Substitutions in a minibinder against a GntR family regulator

The target was a GntR family regulatory protein from Pseudomonadota, possibly a single domain of it.

Target sequence: MGTQFLQPRALCEAIADRVRERILCYDLKPGEAVNEGELAQAYGVSRTPVREALKLLHHEGLLTAHPRRGMTVTVLSEPQLAEAVQLHHLLCAYAHQHGVPSVAASWNSMLNRMLEMTERRLQLGYGPEFRHRLQAIPSQ

Starting binder: ELSPKEMIKEAYSTIPRRERREFKRLLREEIEEEGVDESEKKRRMLRRLKRRGISKKVVLLFLYALLSGMSLEEFFEILDEADEEEEEEESS

The predicted pose of the binder on its target:
């Protein structure tokens, strides 16, 4: 057993990575309850690192907290999803037009990160096949 | 790998100083607006940046801060730090 200073972060991050993947591939679907006890048992760990991992995913917007009922996979509203679609179009157009590599390396990293974050939201809202569904949505 | 704060500071340093000053002025006005919640402030700010014809770099930087989960005040503090650090380097 690690010390209280070291164990929660490393293990917590590994658990968060695993659960995030399940959310984005729709193994855990929007609105589905996420049970600490089941995760702790499945991964062979105590509840503490699981609880901390779920807090990380909550801060990322992938889980929604309920005051007395724990957490569920976030359900994006129709306006939220429309915003993510428009942001994705803007970011893609910017990347296409400017060829970002000729600017500072930080802009390339920032743009790529923004695309990742935006696509994560679209995958949450439309599922793993979101690129097909985006192509069916009229450009605005 | 840069943290969101470090990435913001590096990107911000590529923006002309006149644009930085206007950006911070608009951002401060929005932060200080009373009776408007954080979410609405963010939406209003984005609309203002687009309407003012401010550069795409500024809009993208603002969007990055929002996507990173920062409050407007946290974001402003990072920009302030970057400006202060640049002033210190120039005076040495």
């Amino acid at each position: 057993m690690g010390t209280q200073f070291l164990q929660p972060r490393a293990l917590c991050e590994a658990i968060a990575d695993r659960v995030r993947e399940r959310i984005l591939c729709y193994d855990l679907k929007p609105g589905e309850a996420v049970n600490e006890g089941e995760l702790a048992q499945a991964y062979g760990v105590s509840r503490t690192p699981v609880r901390e991992a779920l807090k990380l995913l909550h801060h990322e917007g992938l889980l929604t907290a309920h005051p007395r009922r724990g957490m569920t996979v976030t359900v994006l509203s129709e306006p939220q999803l429309a915003e993510a679609v428009q942001l994705h179009h803007l970011l893609c157009a910017y990347a296409h037009q400017h060829g970002v590599p000729s600017v500072a390396a930080s802009w390339n990293s920032m743009l790529n990160r923004m695309l990742e974050m935006t696509e994560r939201r679209l995958q949450l809202g439309y599922g793993p096949e979101f690129r097909h569904r985006l192509q069916a949505i009229p450009s605005q | 790998e840069l943290s969101p704060k470090e990435m913001i500071k590096e990107a911000y340093s590529t923006i002309p100083r006149r644009e930085r000053r206007e950006f911070k002025r608009l951002l401060r006005e929005e932060i200080e607006e009373e009776g408007v919640d954080e979410s609405e402030k963010k939406r209003r700010m984005l609309r203002r940046l687009k309407r003012r014809g401010i550069s795409k770099k500024v809009v993208l930087l603002f969007l990055y801060a929002l996507l990173s989960g920062m409050s407007l005040e946290e974001f402003f503090e990072i920009l302030d730090e970057a400006d202060e650090e640049e002033e210190e380097e120039e005076s040495s």

All structures and binding outcomes here were computed, and none was checked by experiment.

Once L60→Y and L67→F were in the binder, predicted affinity fell. In the starting design, L60 lay against target Y94 and W107, and L67 against target L87, M114 and M117, all from binder helix 4. The rings may have been too bulky, but the mutant could not be placed reliably.

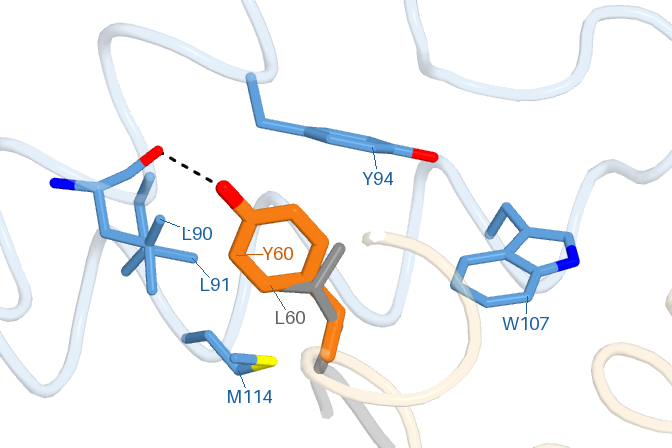
L60→Y near target Y94, W107 and M114, with the old side chain gray, the new one orange and target residues blue. These views use one predicted model apiece and draw its polar contacts as dashes; the text goes by what most predictions agree on, which may be fewer bonds.

It seemed that L63→F with Y64→T left predicted affinity far lower. Also on helix 4, L63 had touched target L87, while Y64 covered target M110, R113 and M114. Without a trustworthy pose, crowding at 63 and lost coverage at 64 remained guesses.

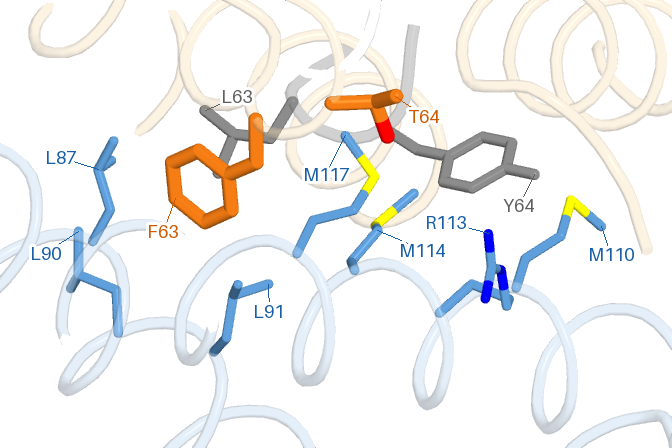
L63→F and Y64→T near target L87, M110, R113 and M114.

For the M7→I, A11→L, Y64→V mutant, predicted binding strength shrank sharply. On helix 1, M7 had rested on target S109 and M110, and A11 on target W107. All the replacements were hydrophobic, so greasiness alone was apparently insufficient, though no dependable pose showed why.

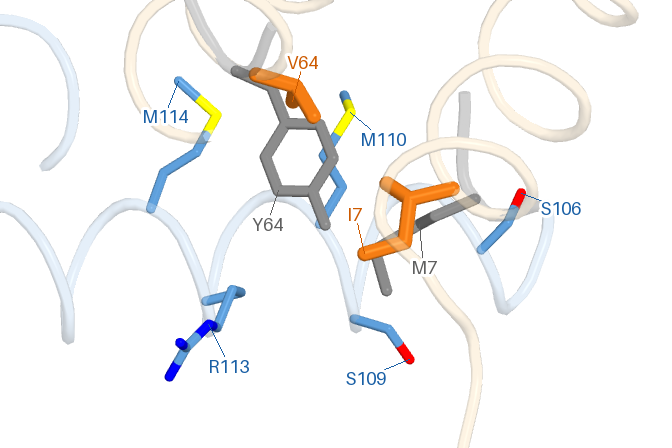
M7→I and Y64→V, overlaid on the earlier pose, near target S109, M110 and M114.

With M7→F, I15→H and K57→I in place, expected affinity was much lower. Loop residue I15 had grazed target W107, and K57 on helix 4 had leaned on the same ring. The binding mode became uncertain, leaving the cause unresolved.

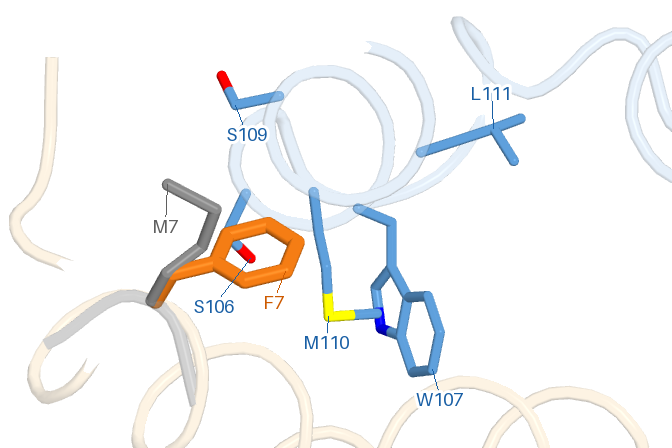
M7→F, overlaid on the earlier pose, near target S106, S109 and M110.

M7→S with T14→V appeared to lower predicted affinity. Serine offers little to pack against target M110, and valine lacks the hydroxyl for T14's hydrogen bond to target W107. Either could have mattered, but again no firm pose emerged.

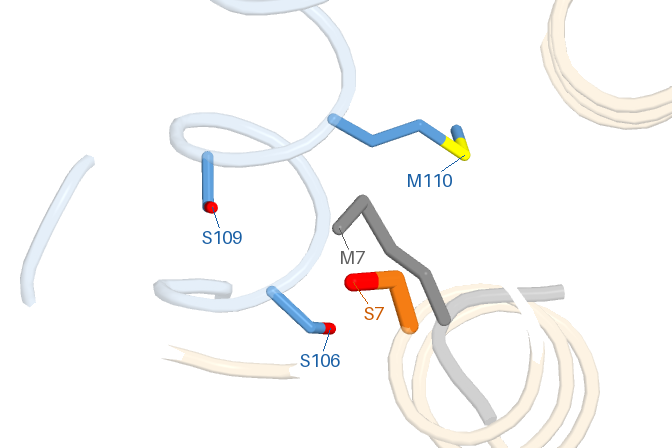
M7→S near target S106, S109 and M110.

For the K57→E, L63→I mutant, predicted binding strength grew. E57 still lay on target W107 despite the reversed charge, while I63 extended beyond target L87 to L90, L91 and M114. Binder L61 also reached target W107, and binder L67 reached target T118. Isoleucine's branching plausibly suited this hydrophobic patch, although neither substitution was tested alone. Both were kept in the new running best.

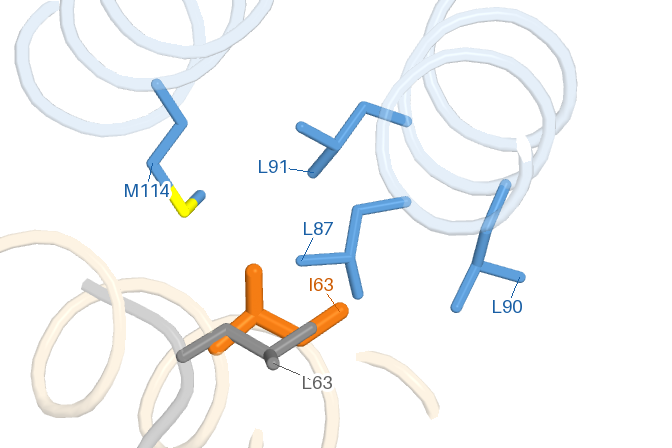
L63→I among target L87, L90, L91 and M114.

Once E10→N, I63→V and Y64→L were introduced, predicted affinity stayed about the same. N10 lost a faint touch on target S106, the shorter V63 let go of target L90, and L64 still covered target M110 and M114. Binder L61 lost its packing, perhaps offset by binder L2 and M7 meeting target R113. The running best stood.

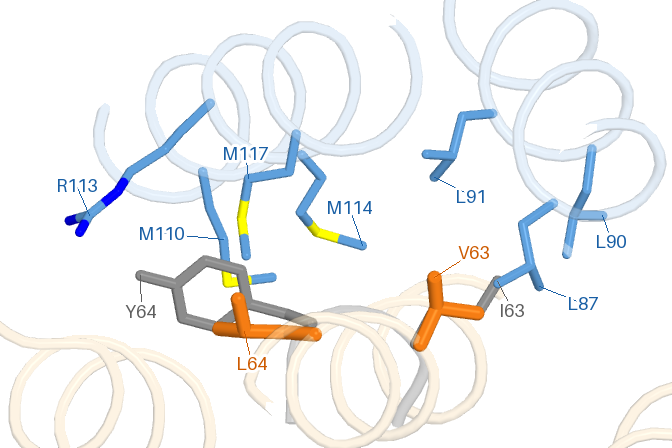
I63→V and Y64→L near target L87, L91, M110 and M114.

It seemed that E10→D, K56→Y and L67→F left modelled affinity below the running best. D10 gained a hydrogen bond to target S106, but Y56 lost lysine's bond to target Q97, and F67 traded target T118 for L87. Binder L60 and L61 both came off target W107, so the larger rings may have unseated helix 4.

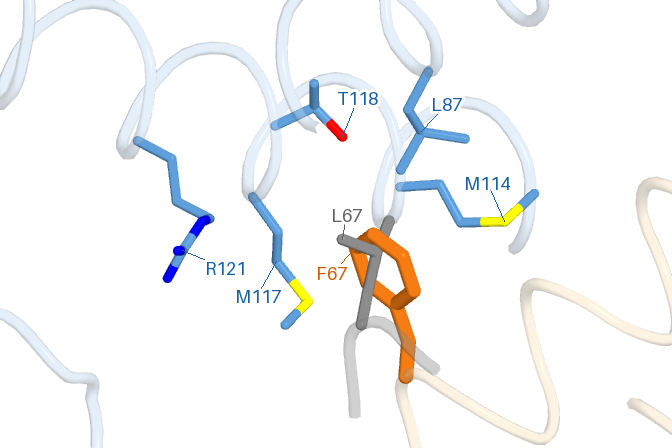
L67→F near target L87, M114, M117 and T118.

For the M7→E, A11→H mutant, predicted binding strength rose. E7 kept methionine's packing on target M110 and added a salt bridge to target R113. H11 retained alanine's contacts with target W107 and M110 while hydrogen bonding to both the side chain and backbone of target S106. This part of the surface seemed to reward side chains that could both pack and make polar bonds. The pair joined the running best.

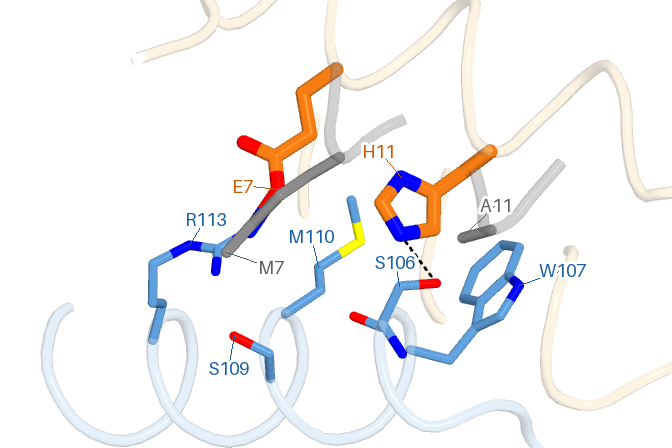
A11→H and M7→E near target S106, W107, M110 and R113.

With L60→M and Y64→D in the sequence, predicted affinity was essentially unchanged. M60 additionally reached target L111, and D64 formed a salt bridge with target R113 while staying on M110 and M114. Those gains may have been cancelled as binder L46, L61 and L67 lost contact with target L90, W107 and R121, respectively. Neither substitution was kept.

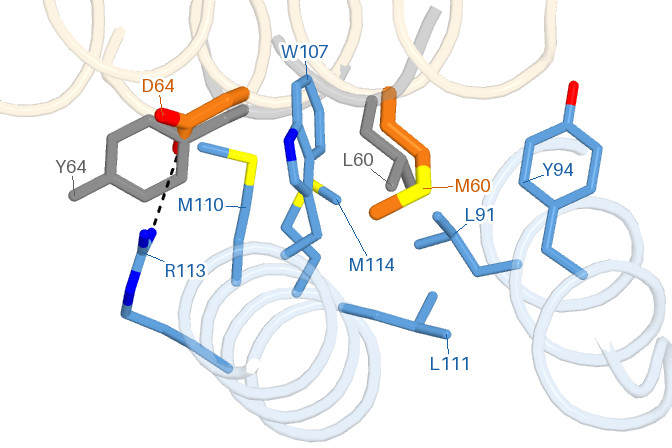
L60→M and Y64→D near target W107, L111, R113 and M114.

H11→I with L67→E appeared to leave predicted affinity far lower. I11 still packed but could not hydrogen bond to target S106. L67 had nestled among target L87, M114, T118 and R121, with a backbone hydrogen bond to R121, whereas E67 touched only target M117. The whole binder shifted, possibly because both ends of the interface had loosened.

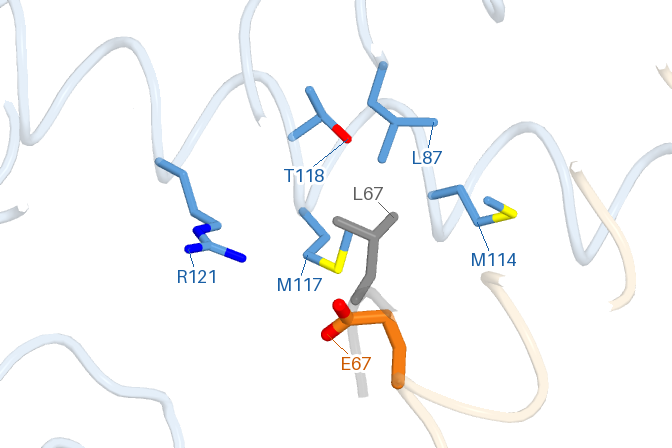
L67→E near target M114, M117, T118 and R121.

For the E57→K, L61→F, L67→R mutant, expected binding strength dropped steeply, and no credible pose was found. E57 and L61 had both rested on target W107. Arginine at 67 would have brought a positive charge to a largely hydrophobic site beside target R121, a plausible but unisolated cause.

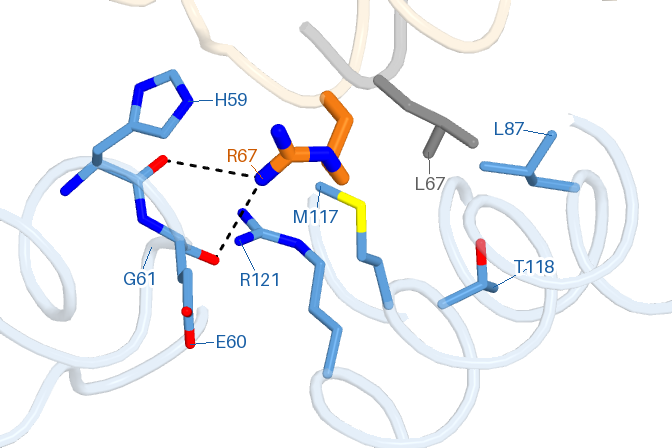
L67→R near target L87, M117, T118 and R121.

Once L67→E and S68→R were in, predicted affinity was far lower. Position 68 made no stable target contact as either residue, while E67 kept only target M114 and lost the backbone bond to target R121. With H11 intact this time, the result pointed more directly to 67: even a charge opposite to arginine's seemed a poor replacement for leucine's packing.

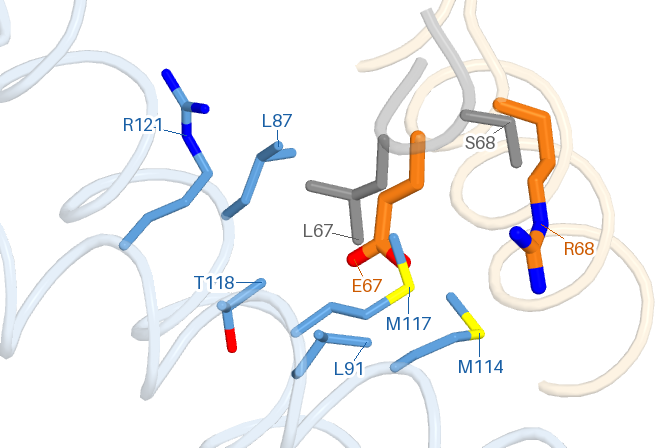
L67→E and S68→R near target L87, M114, T118 and R121.

It seemed that E7→Q with Y64→N left predicted affinity lower. Both amides hydrogen bonded to target R113, and N64 preserved tyrosine's packing, but Q7 gave up the salt bridge and its contact with target M110. Binder I15 also left target W107. Neutral hydrogen bonds apparently did not make up for those losses.

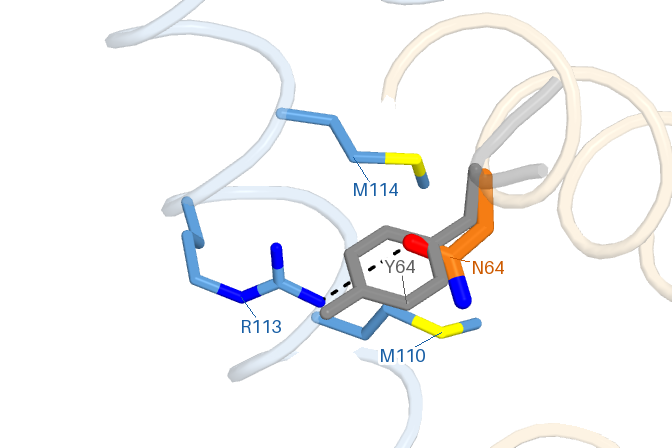
Y64→N near target M110, R113 and M114.

For the K50→L, K56→R, I63→L mutant, modelled binding strength shrank. R56 hydrogen bonded to target Q97 and the backbone of target Y94, but L50 on helix 3 left target L90, and L63 merely brushed the patch that isoleucine had packed against. Binder T14, L46 and L67 lost contacts too. The looser fit supported the inference that shape mattered at 63.

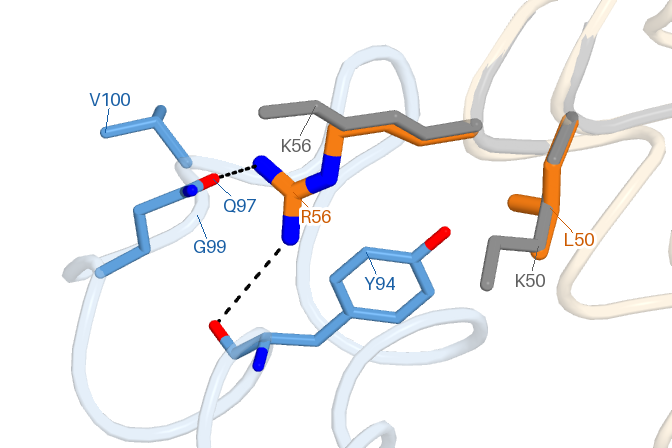
K56→R and K50→L near target Y94 and Q97, with the earlier binder overlaid on the new pose.

With S39→I, K42→R and K50→R in helix 3, predicted affinity was higher. Positions 39 and 42 had made no lasting target contact. Now I39 lay on target P79 and Q80, and R42 formed a salt bridge with target E83. R50 stayed on target L90, while binder T14 lost its bond to target W107. The wider interface probably explained the gain, and all three entered the running best.

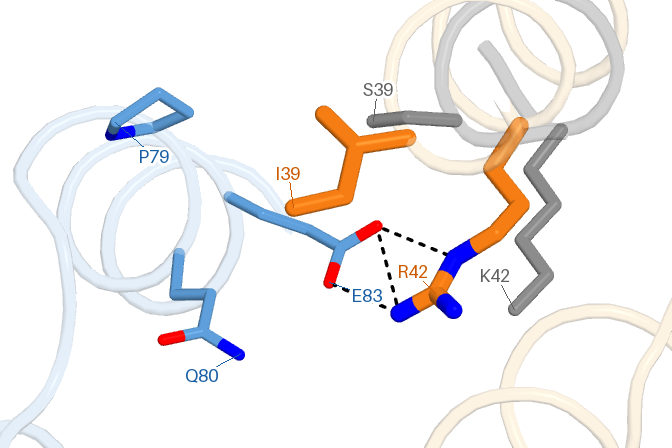
S39→I and K42→R near target P79, Q80 and E83.

S13→V with R43→K appeared to leave predicted affinity about where it was, and neither was kept. Position 13 stayed off the target, and 43 only skimmed target Q86 either way. Binder I39 lost its contacts at no evident cost, hinting that they were dispensable.

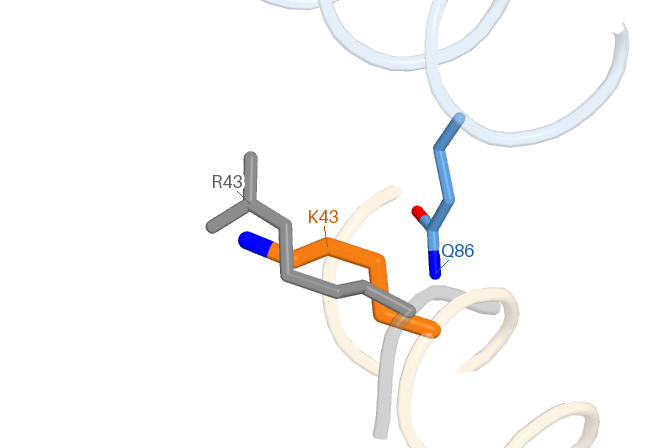
R43→K near target Q86.

The best design overall carried M7→E, A11→H, S39→I, K42→R, K50→R, K57→E and L63→I. It had a confidently modelled interface and was predicted to bind far better than the start.

Final binder: ELSPKEEIKEHYSTIPRRERREFKRLLREEIEEEGVDEIEKRRRMLRRLRRRGISKEVVLLFIYALLSGMSLEEFFEILDEADEEEEEEESS

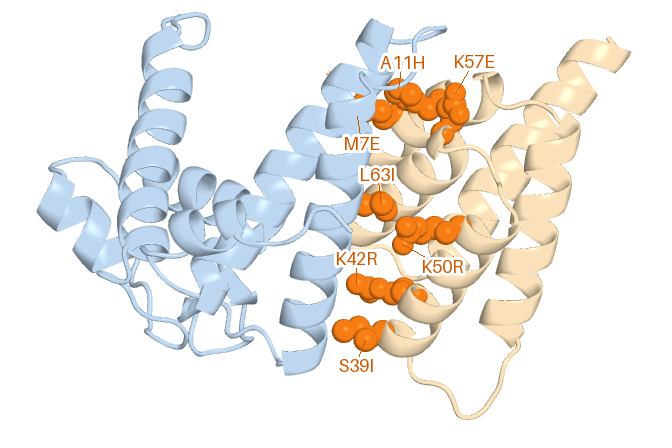
The final complex, with the target pale blue, the binder pale orange and side chains that differ from the start as orange spheres.

The predictions favored an aliphatic core on binder helix 4: leucine at 60 against target Y94, W107 and M114, isoleucine at 63 against target L87, L90, L91 and M114, and leucine at 67 reaching target M117, T118 and R121. Binder E57 and L61 added packing on target W107. Position 64 looked more flexible, since mutants with leucine or aspartate still covered target M110 and M114 and held level.

Around that core, they favored matched polar partners: binder glutamate 7 for target R113, histidine 11 for target S106, lysine 56 for target Q97 and arginine 42 for target E83, with binder L46 and R50 covering target L90. They argued most strongly against a charge of either sign at binder 67, and more tentatively against aromatic rings at 60, 63 or 67, threonine or valine at 64, and removing the polar bonds at 7 and 11. Because substitutions always came in groups, each preference remained an inference.